# Binder design against an Immunity MXAN-0049 domain-containing protein

The target is an Immunity MXAN-0049 protein domain-containing protein from Archangiaceae, or possibly one domain of it.

Target sequence: MDIEGQPDQYLVLVATRLIRCIDEQASEVSFWTPEHGVPSKVGQYMGVDRLRIDKTKAGNAQVFRLEGWSSTLVVSEEIKNALERMNATGTWFEEV

Starting binder sequence: NHFSIMHFQLRITRDENGNPKIIIVPMPPPTPHSSKEELERYIRETKEMIKRLKELNTDGNAAIQSYIDIYKDKLEQYEGWLAVAEAQ

This is the structural model for those sequences.
Amino acid sequence: MDIEGQPDQYLVLVATRLIRCIDEQASEVSFWTPEHGVPSKVGQYMGVDRLRIDKTKAGNAQVFRLEGWSSTLVVSEEIKNALERMNATGTWFEEV
Amino acid sequence: NHFSIMHFQLRITRDENGNPKIIIVPMPPPTPHSSKEELERYIRETKEMIKRLKELNTDGNAAIQSYIDIYKDKLEQYEGWLAVAEAQ
Repeated sequence: MDIEGQPDQYLVLVATRLIRCIDEQASEVSFWTPEHGVPSKVGQYMGVDRLRIDKTKAGNAQVFRLEGWSSTLVVSEEIKNALERMNATGTWFEEV
Repeated sequence: NHFSIMHFQLRITRDENGNPKIIIVPMPPPTPHSSKEELERYIRETKEMIKRLKELNTDGNAAIQSYIDIYKDKLEQYEGWLAVAEAQ
């Protein structure tokens, strides 16, 4: 991930890394079941509330997505602070 | 180390020269409990964003491609939740 001196620097965040780090014991997870009627998804996460991650698996990663829940973008505190410093637009962060 | 979800929606606007500009707007995402009508709106908006991002990404920019991939995953997720809502 590389931040350079362009006006929209946060657009250079490359979120291609997938990390398997959802802490299923600490998170409120639900899974697709046959009763839901979408057979192709059975066994996958249907919902993840109060998301928590296993930080040891994330290590020193700065920007990544969650394997199994890949619509979610996760950032390190360093990246969060950098985005807050550079951007007058309120960003919405939820600690995990 | 502390980590956070970055909740975001993209918006495509134009700079002073008329060139496309992608900005991040903070908005809560839908959930599995969102109404059928909300899910339909999110799906429509997600499809439109994917189309616009693909049109912008003729040069194969890796950052834009990563957002296309995220939005495709959002779309699959919302379509699944909608299928459950429609079966009610």

All structures and binding outcomes here are computed predictions, not assay results.

## 1. Y67F and D73A

The starting binder is the first reference, the best design so far. In its second helix, Y67 hydrogen-bonds to the backbone of target L13, while D73 forms a salt bridge with target R65, hydrogen-bonds to S70 and lies against S70 and S71.

Introduced into the reference, these swaps produce a predicted gain in binding, and both carry forward. F67 packs against target Y10 and L13, A73 still meets S70 and S71, and binder I70 reaches target L73. Nonpolar packing may outweigh the lost polar bonds, though neither swap is tested alone.

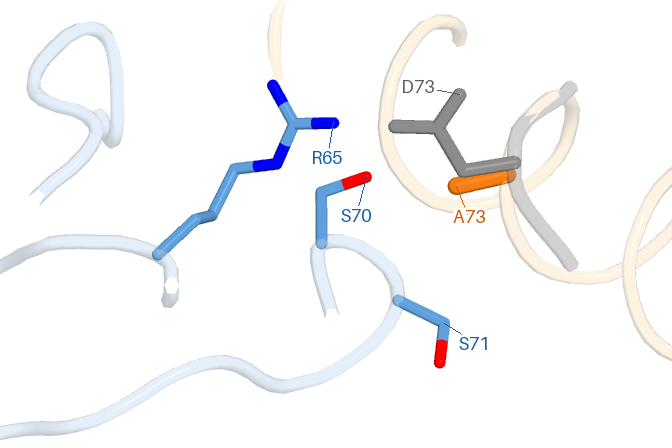
D73A beside target R65, S70 and S71, with the old side chain gray, the new one orange and target residues blue. In every panel, a dashed line is a polar contact in that particular model; the text counts only contacts that most of the models share.

## 2. M6K and I24L

M6, in the binder's first strand, pairs its backbone with target L73 and nestles among L13, L73, L83, T91 and F93. I24, in the second strand, touches target Y10 and makes a backbone hydrogen bond to it.

Incorporating both swaps is expected to reduce affinity sharply. The binder shifts, leaving K6 only grazing target W92 and E94, and L24 grazing T91. The likely cause is the cost of burying a charge in a hydrophobic pocket, although I24L may contribute.

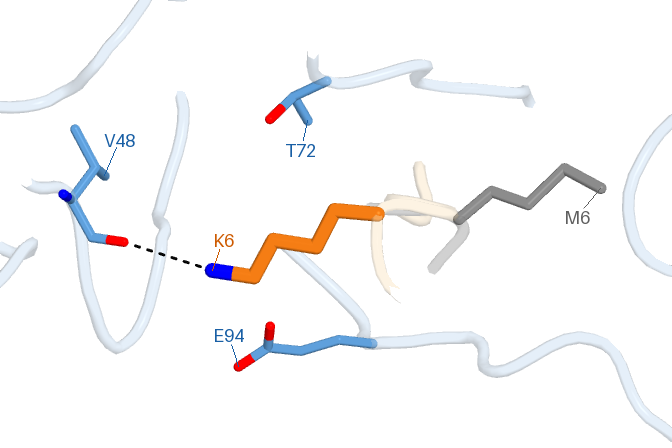
M6K with target V48, T72 and E94, the old binder laid onto the new pose.

## 3. I24F and S66T

Binder I24 contacts target Y10. Helix residue S66 rests on target V14 and A15 and hydrogen-bonds to the A15 backbone.

Modelling this pair suggests better binding, and the variant becomes the reference. F24 lies on target G90 and T91, while T66 preserves the bond to A15. Binder I22 trades target Y10 for M1, and F67 also leaves Y10. A flat ring plausibly suits the exposed backbone at glycine, but the two swaps cannot be credited separately.

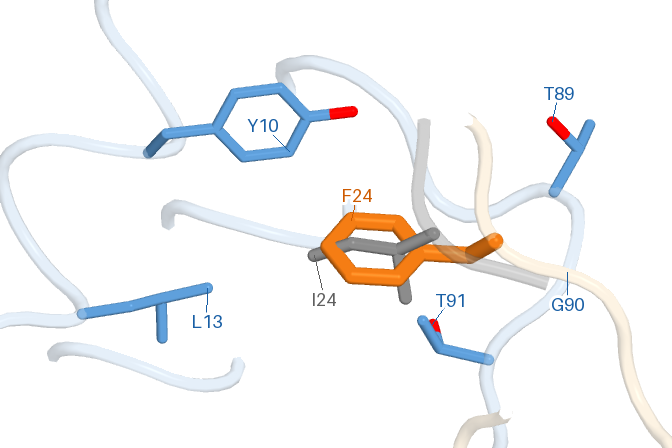
I24F with target Y10, L13, T89, G90 and T91.

## 4. S4F and E16K

Binder S4 pairs its backbone with target V75 and touches F93. Loop residue E16 has no lasting target contact.

The pair's computed outcome is an essentially unchanged complex, so the reference stays. F4 keeps the pairing and adds target E77, K80, E94 and E95, while K16 remains off the interface. These new neighbors are charged and probably offer a nonpolar ring little.

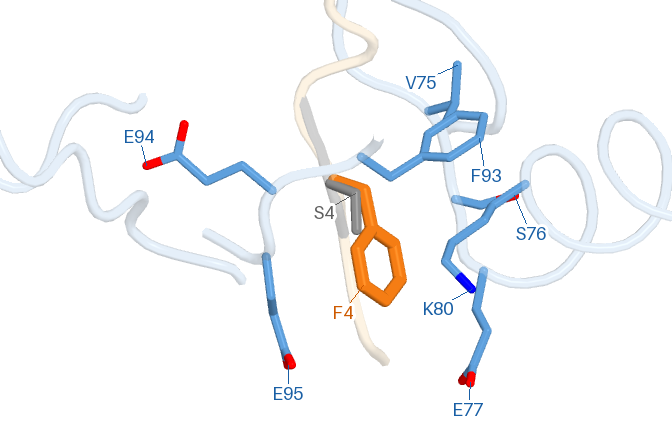
S4F with target V75, S76, E77, K80, F93, E94 and E95.

## 5. S4F and I5V

Binder S4 again starts against target V75 and F93. Its neighbor I5 pairs with the target E94 backbone and packs against L51, T72, E94 and V96.

Together, the swaps produce no net change in predicted binding and are not kept. F4 spreads as before. The shorter V5 gives up packing with target L51 and E94 but holds T72, V96 and the backbone bond, which appears sufficient.

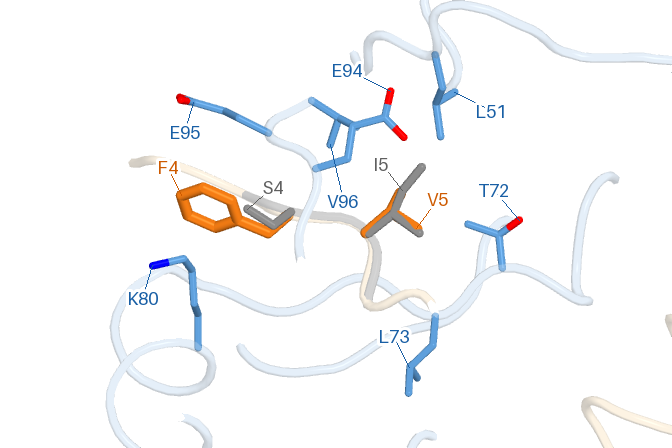
S4F and I5V with target L51, T72, L73, K80, E94, E95 and V96.

## 6. F8N and F24L

Binder F8, in the first strand, contacts target L73, and F24 covers target G90 and T91.

Incorporating these swaps is predicted to reduce affinity. N8 leaves target L73 and only brushes G90 and T91, while L24 retains G90 alone. Removing two aromatic rings probably thins the hydrophobic packing, though each swap's share is unknown.

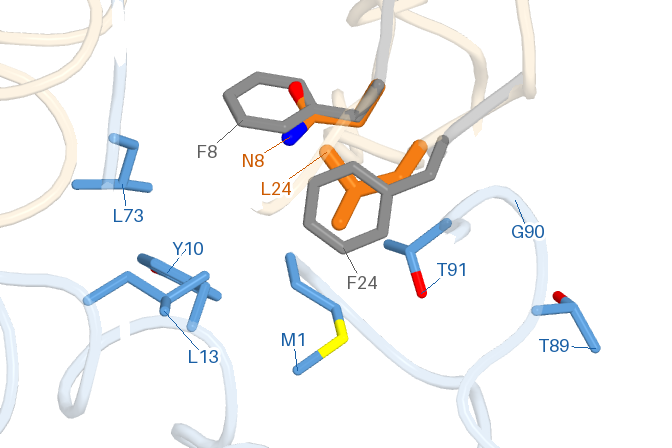
F24L and F8N with target M1, Y10, L13, L73, T89, G90 and T91.

## 7. N1Q and Q77N

Binder N1 skims target K55 and G59, and helix residue Q77 rests on target W69.

Modelling suggests unchanged binding, so the reference stands. Q1 adds faint contacts with target N60 and S76, and N77 stays on W69. Both swaps conserve the amide, and its reach seems to matter little.

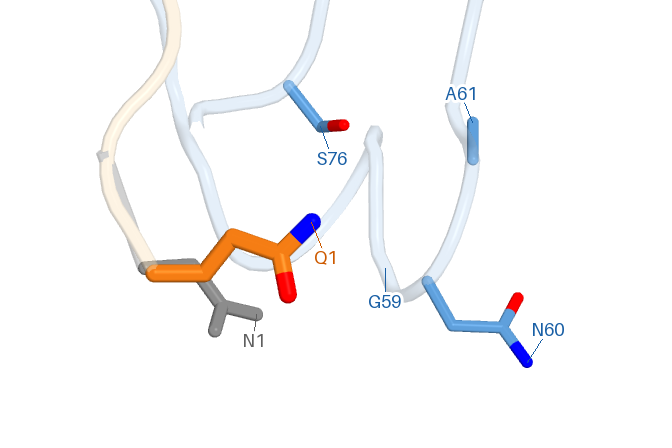
N1Q with target G59, N60, A61 and S76.

## 8. F3A and F24V

Binder F3 sits among target I53, K55, A58, F64, V74 and S76, with its backbone bonded to V96. F24 lies on target G90 and T91.

The predicted outcome is a strongly destabilized complex. A3 keeps only the backbone bond, and V24 has no persistent contact. Emptying the largely hydrophobic pocket around F3 is the likeliest cause, with the loss of F24 possibly adding to it.

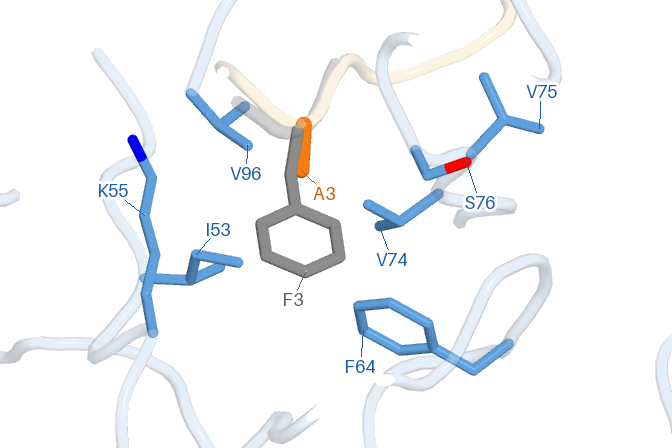
F3A with target I53, K55, F64, V74, V75, S76 and V96.

## 9. H2N and K21Y

Binder H2 pairs its backbone with target E77, hydrogen-bonds to E95 and packs against both. K21 has only glancing contact with target M1 and D2.

In the reference, these swaps leave predicted binding about level and are not retained. N2 keeps the pairing and hydrogen-bonds to target K55 and E77 instead of E95, apparently an even trade. Y21 merely skims target D2.

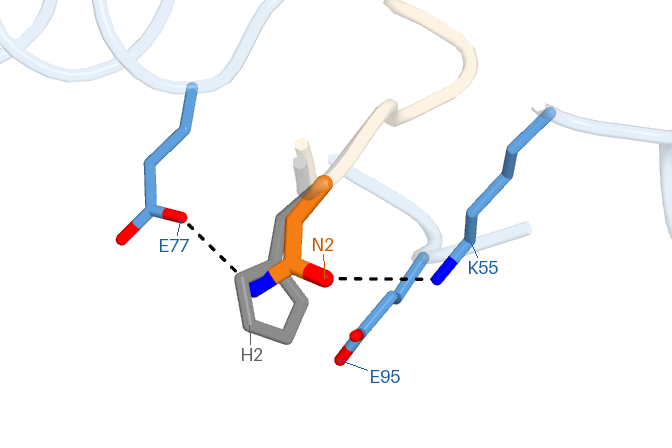
H2N with target K55, E77 and E95.

## 10. P32W and F67W

Binder loop residue P32 lightly touches target M46 and G47, and F67 packs against target L13.

Incorporating both tryptophans is not expected to alter affinity, and neither is kept. W32 of the binder lies on target S30, M46 and G47 and hydrogen-bonds to D49, while W67 spans target Y10, L13 and L73. Binder V84 replaces W81 against target M46. The contacts do not explain why the added surface brings no gain.

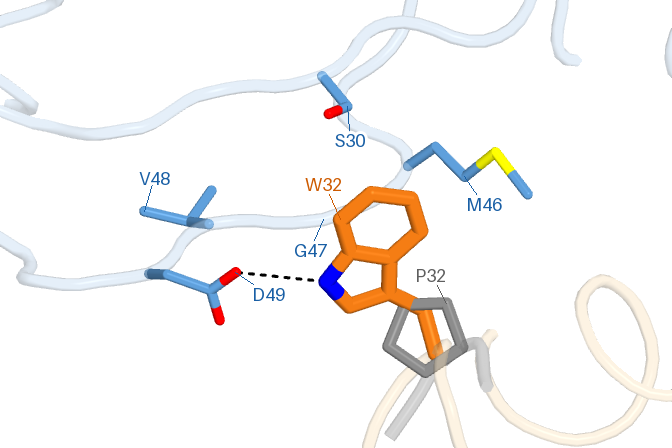
P32W with target S30, M46, G47, V48 and D49.

## 11. S4L and T66W

Binder S4 meets target V75 and F93, and T66 touches target A15 and hydrogen-bonds to its backbone.

Modelling suggests poorer binding. L4 reaches the same charged residues as F4. W66 bonds to the target L13 backbone instead of A15 and packs against L13, V14, A15 and L73. Because bulk at position 4 appears neutral in earlier variants, T66W is the likelier culprit, perhaps through crowding or loss of the A15 bond.

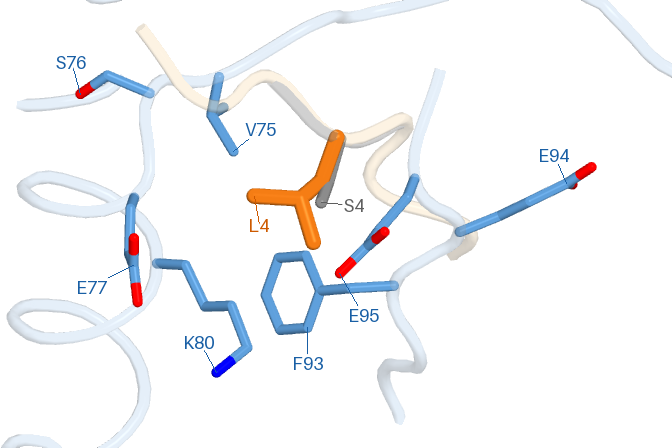
S4L with target V75, S76, E77, K80, F93, E94 and E95.

## 12. K21Y and A83S

Binder K21 skims target M1 and D2, and helix residue A83 skims target V38.

The computed outcome is a complex of similar stability, so the reference remains. Y21 brushes target G5, and S83 still just reaches V38. Both positions seem too peripheral to matter much.

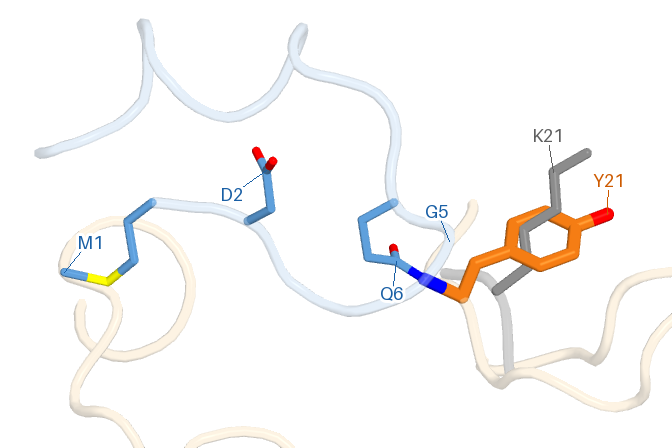
K21Y with target M1, D2, G5 and Q6.

## 13. P20R and V84S

Binder P20 lies at the fringe of target M1 and D2. V84, late in the second helix, packs against target W32 and H36.

Introduced together, the swaps produce no net change in predicted binding and are dropped. R20 makes no consistent contact. S84 stays on target W32 and hydrogen-bonds to the H36 backbone, which may offset the lost packing.

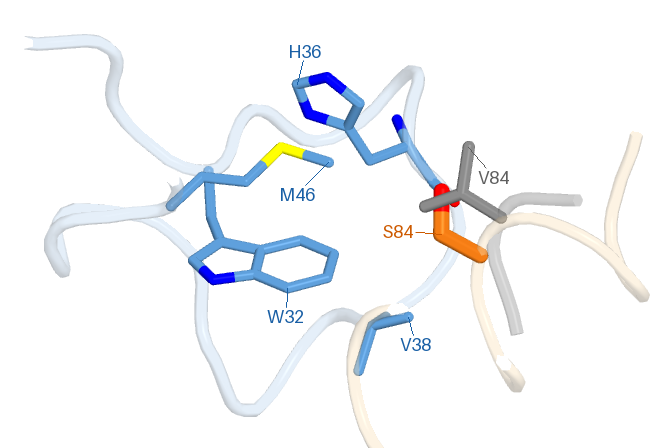
V84S with target W32, H36, V38 and M46.

## 14. S4W and Q77F

Binder S4 contacts target V75 and F93, and Q77 rests on target W69.

Incorporating these aromatics is predicted to leave affinity much the same, and the reference stays. W4 covers the same patch as F4 and adds a hydrogen bond to target E77, while F77 touches target W69 and S71. Both sites are probably too exposed to reward larger rings.

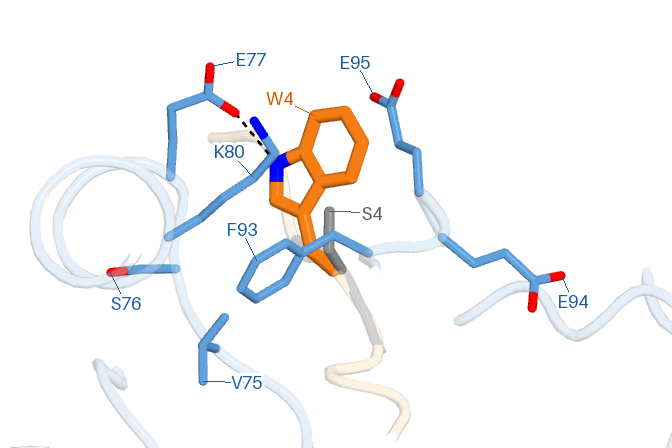
S4W with target V75, S76, E77, K80, F93, E94 and E95.

## 15. I22V and D69N

Binder I22 packs against target M1, and helix residue D69 only grazes target R65.

Modelling suggests unchanged binding, so neither swap carries forward. V22 still meets target M1, and N69 makes a backbone hydrogen bond with R65. The negative charge at position 69 appears dispensable despite the nearby arginine.

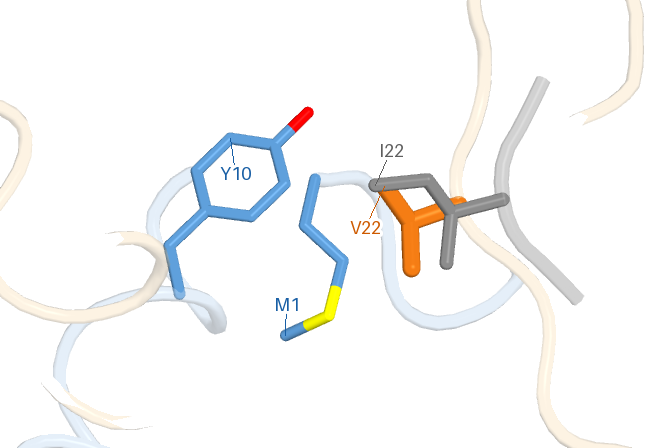
I22V with target M1 and Y10.

## 16. D69Y and Q77M

Binder D69 lies loosely beside target R65, and Q77 touches target W69.

The predicted outcome is an essentially unchanged complex, and the reference holds. Y69 packs against target R65, and M77 against W69. Every residue tried at position 77 keeps that contact, suggesting little preference for polarity or size.

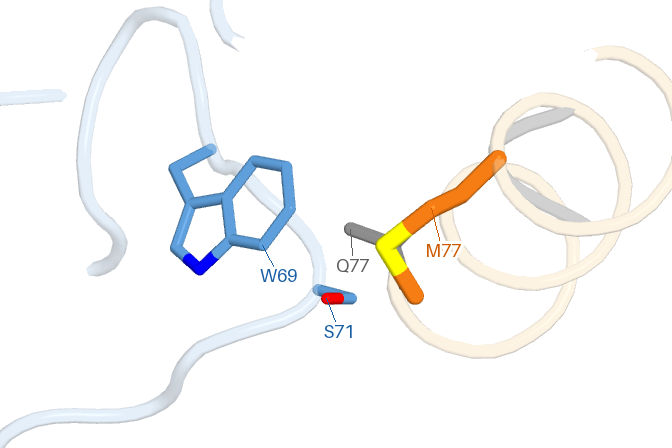
Q77M with target W69 and S71.

## 17. F8R and T66I

Binder F8 contacts target L73, while T66 rests on target A15 and hydrogen-bonds to its backbone.

Introduced into the reference, the pair produces a large predicted loss in binding. R8 lies against target L13 and T91 instead of L73. I66 touches target V14, A15 and T16 but has no hydroxyl to bond with. A charge in hydrophobic surroundings and the missing bond could both contribute, consistent with variants 6 and 11.

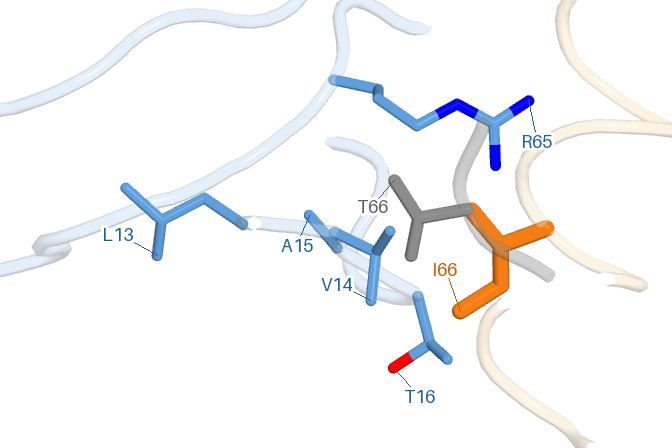
T66I with target L13, V14, A15, T16 and R65.

## What the target favors

The best design is variant 3, which carries I24F, S66T, Y67F and D73A. It is predicted to bind better than the start, with a confidently modelled interface.

Final binder sequence: NHFSIMHFQLRITRDENGNPKIIFVPMPPPTPHSSKEELERYIRETKEMIKRLKELNTDGNAAIQTFIDIYKAKLEQYEGWLAVAEAQ

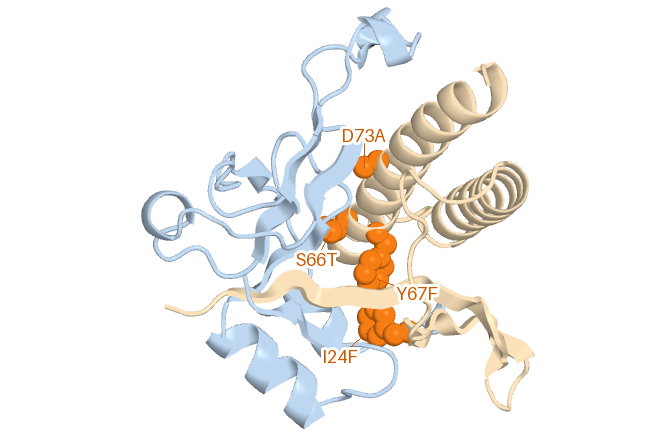
The final complex, with the target pale blue, the binder pale orange and side chains that differ from the start as orange spheres.

The predictions favor a binder whose residues 2 to 7 pair their backbone with target E77, V75, L73, W92, E94 and V96. Along this stretch they favor a large hydrophobic side chain at position 3, in the pocket of target I53, F64 and V74, and an uncharged, nonpolar one at position 6, among target L13, L83 and F93. Phenylalanine is preferred at position 8, against target L73, and at position 24, over G90 and T91.

On the helix, they favor a small hydroxyl-bearing residue at position 66 to bond with the target A15 backbone, a nonpolar ring at 67 against L13, and alanine at 73 beside S70 and S71. Because all swaps come in pairs, these individual preferences are inferences.

The changes to avoid are charges at binder positions 6 and 8, a polar residue at 8, smaller side chains at 3 and 24, and loss of the hydroxyl at 66. Added bulk at binder positions 4, 21, 32, 69 and 77 brings no predicted gain, even where it touches more of the target.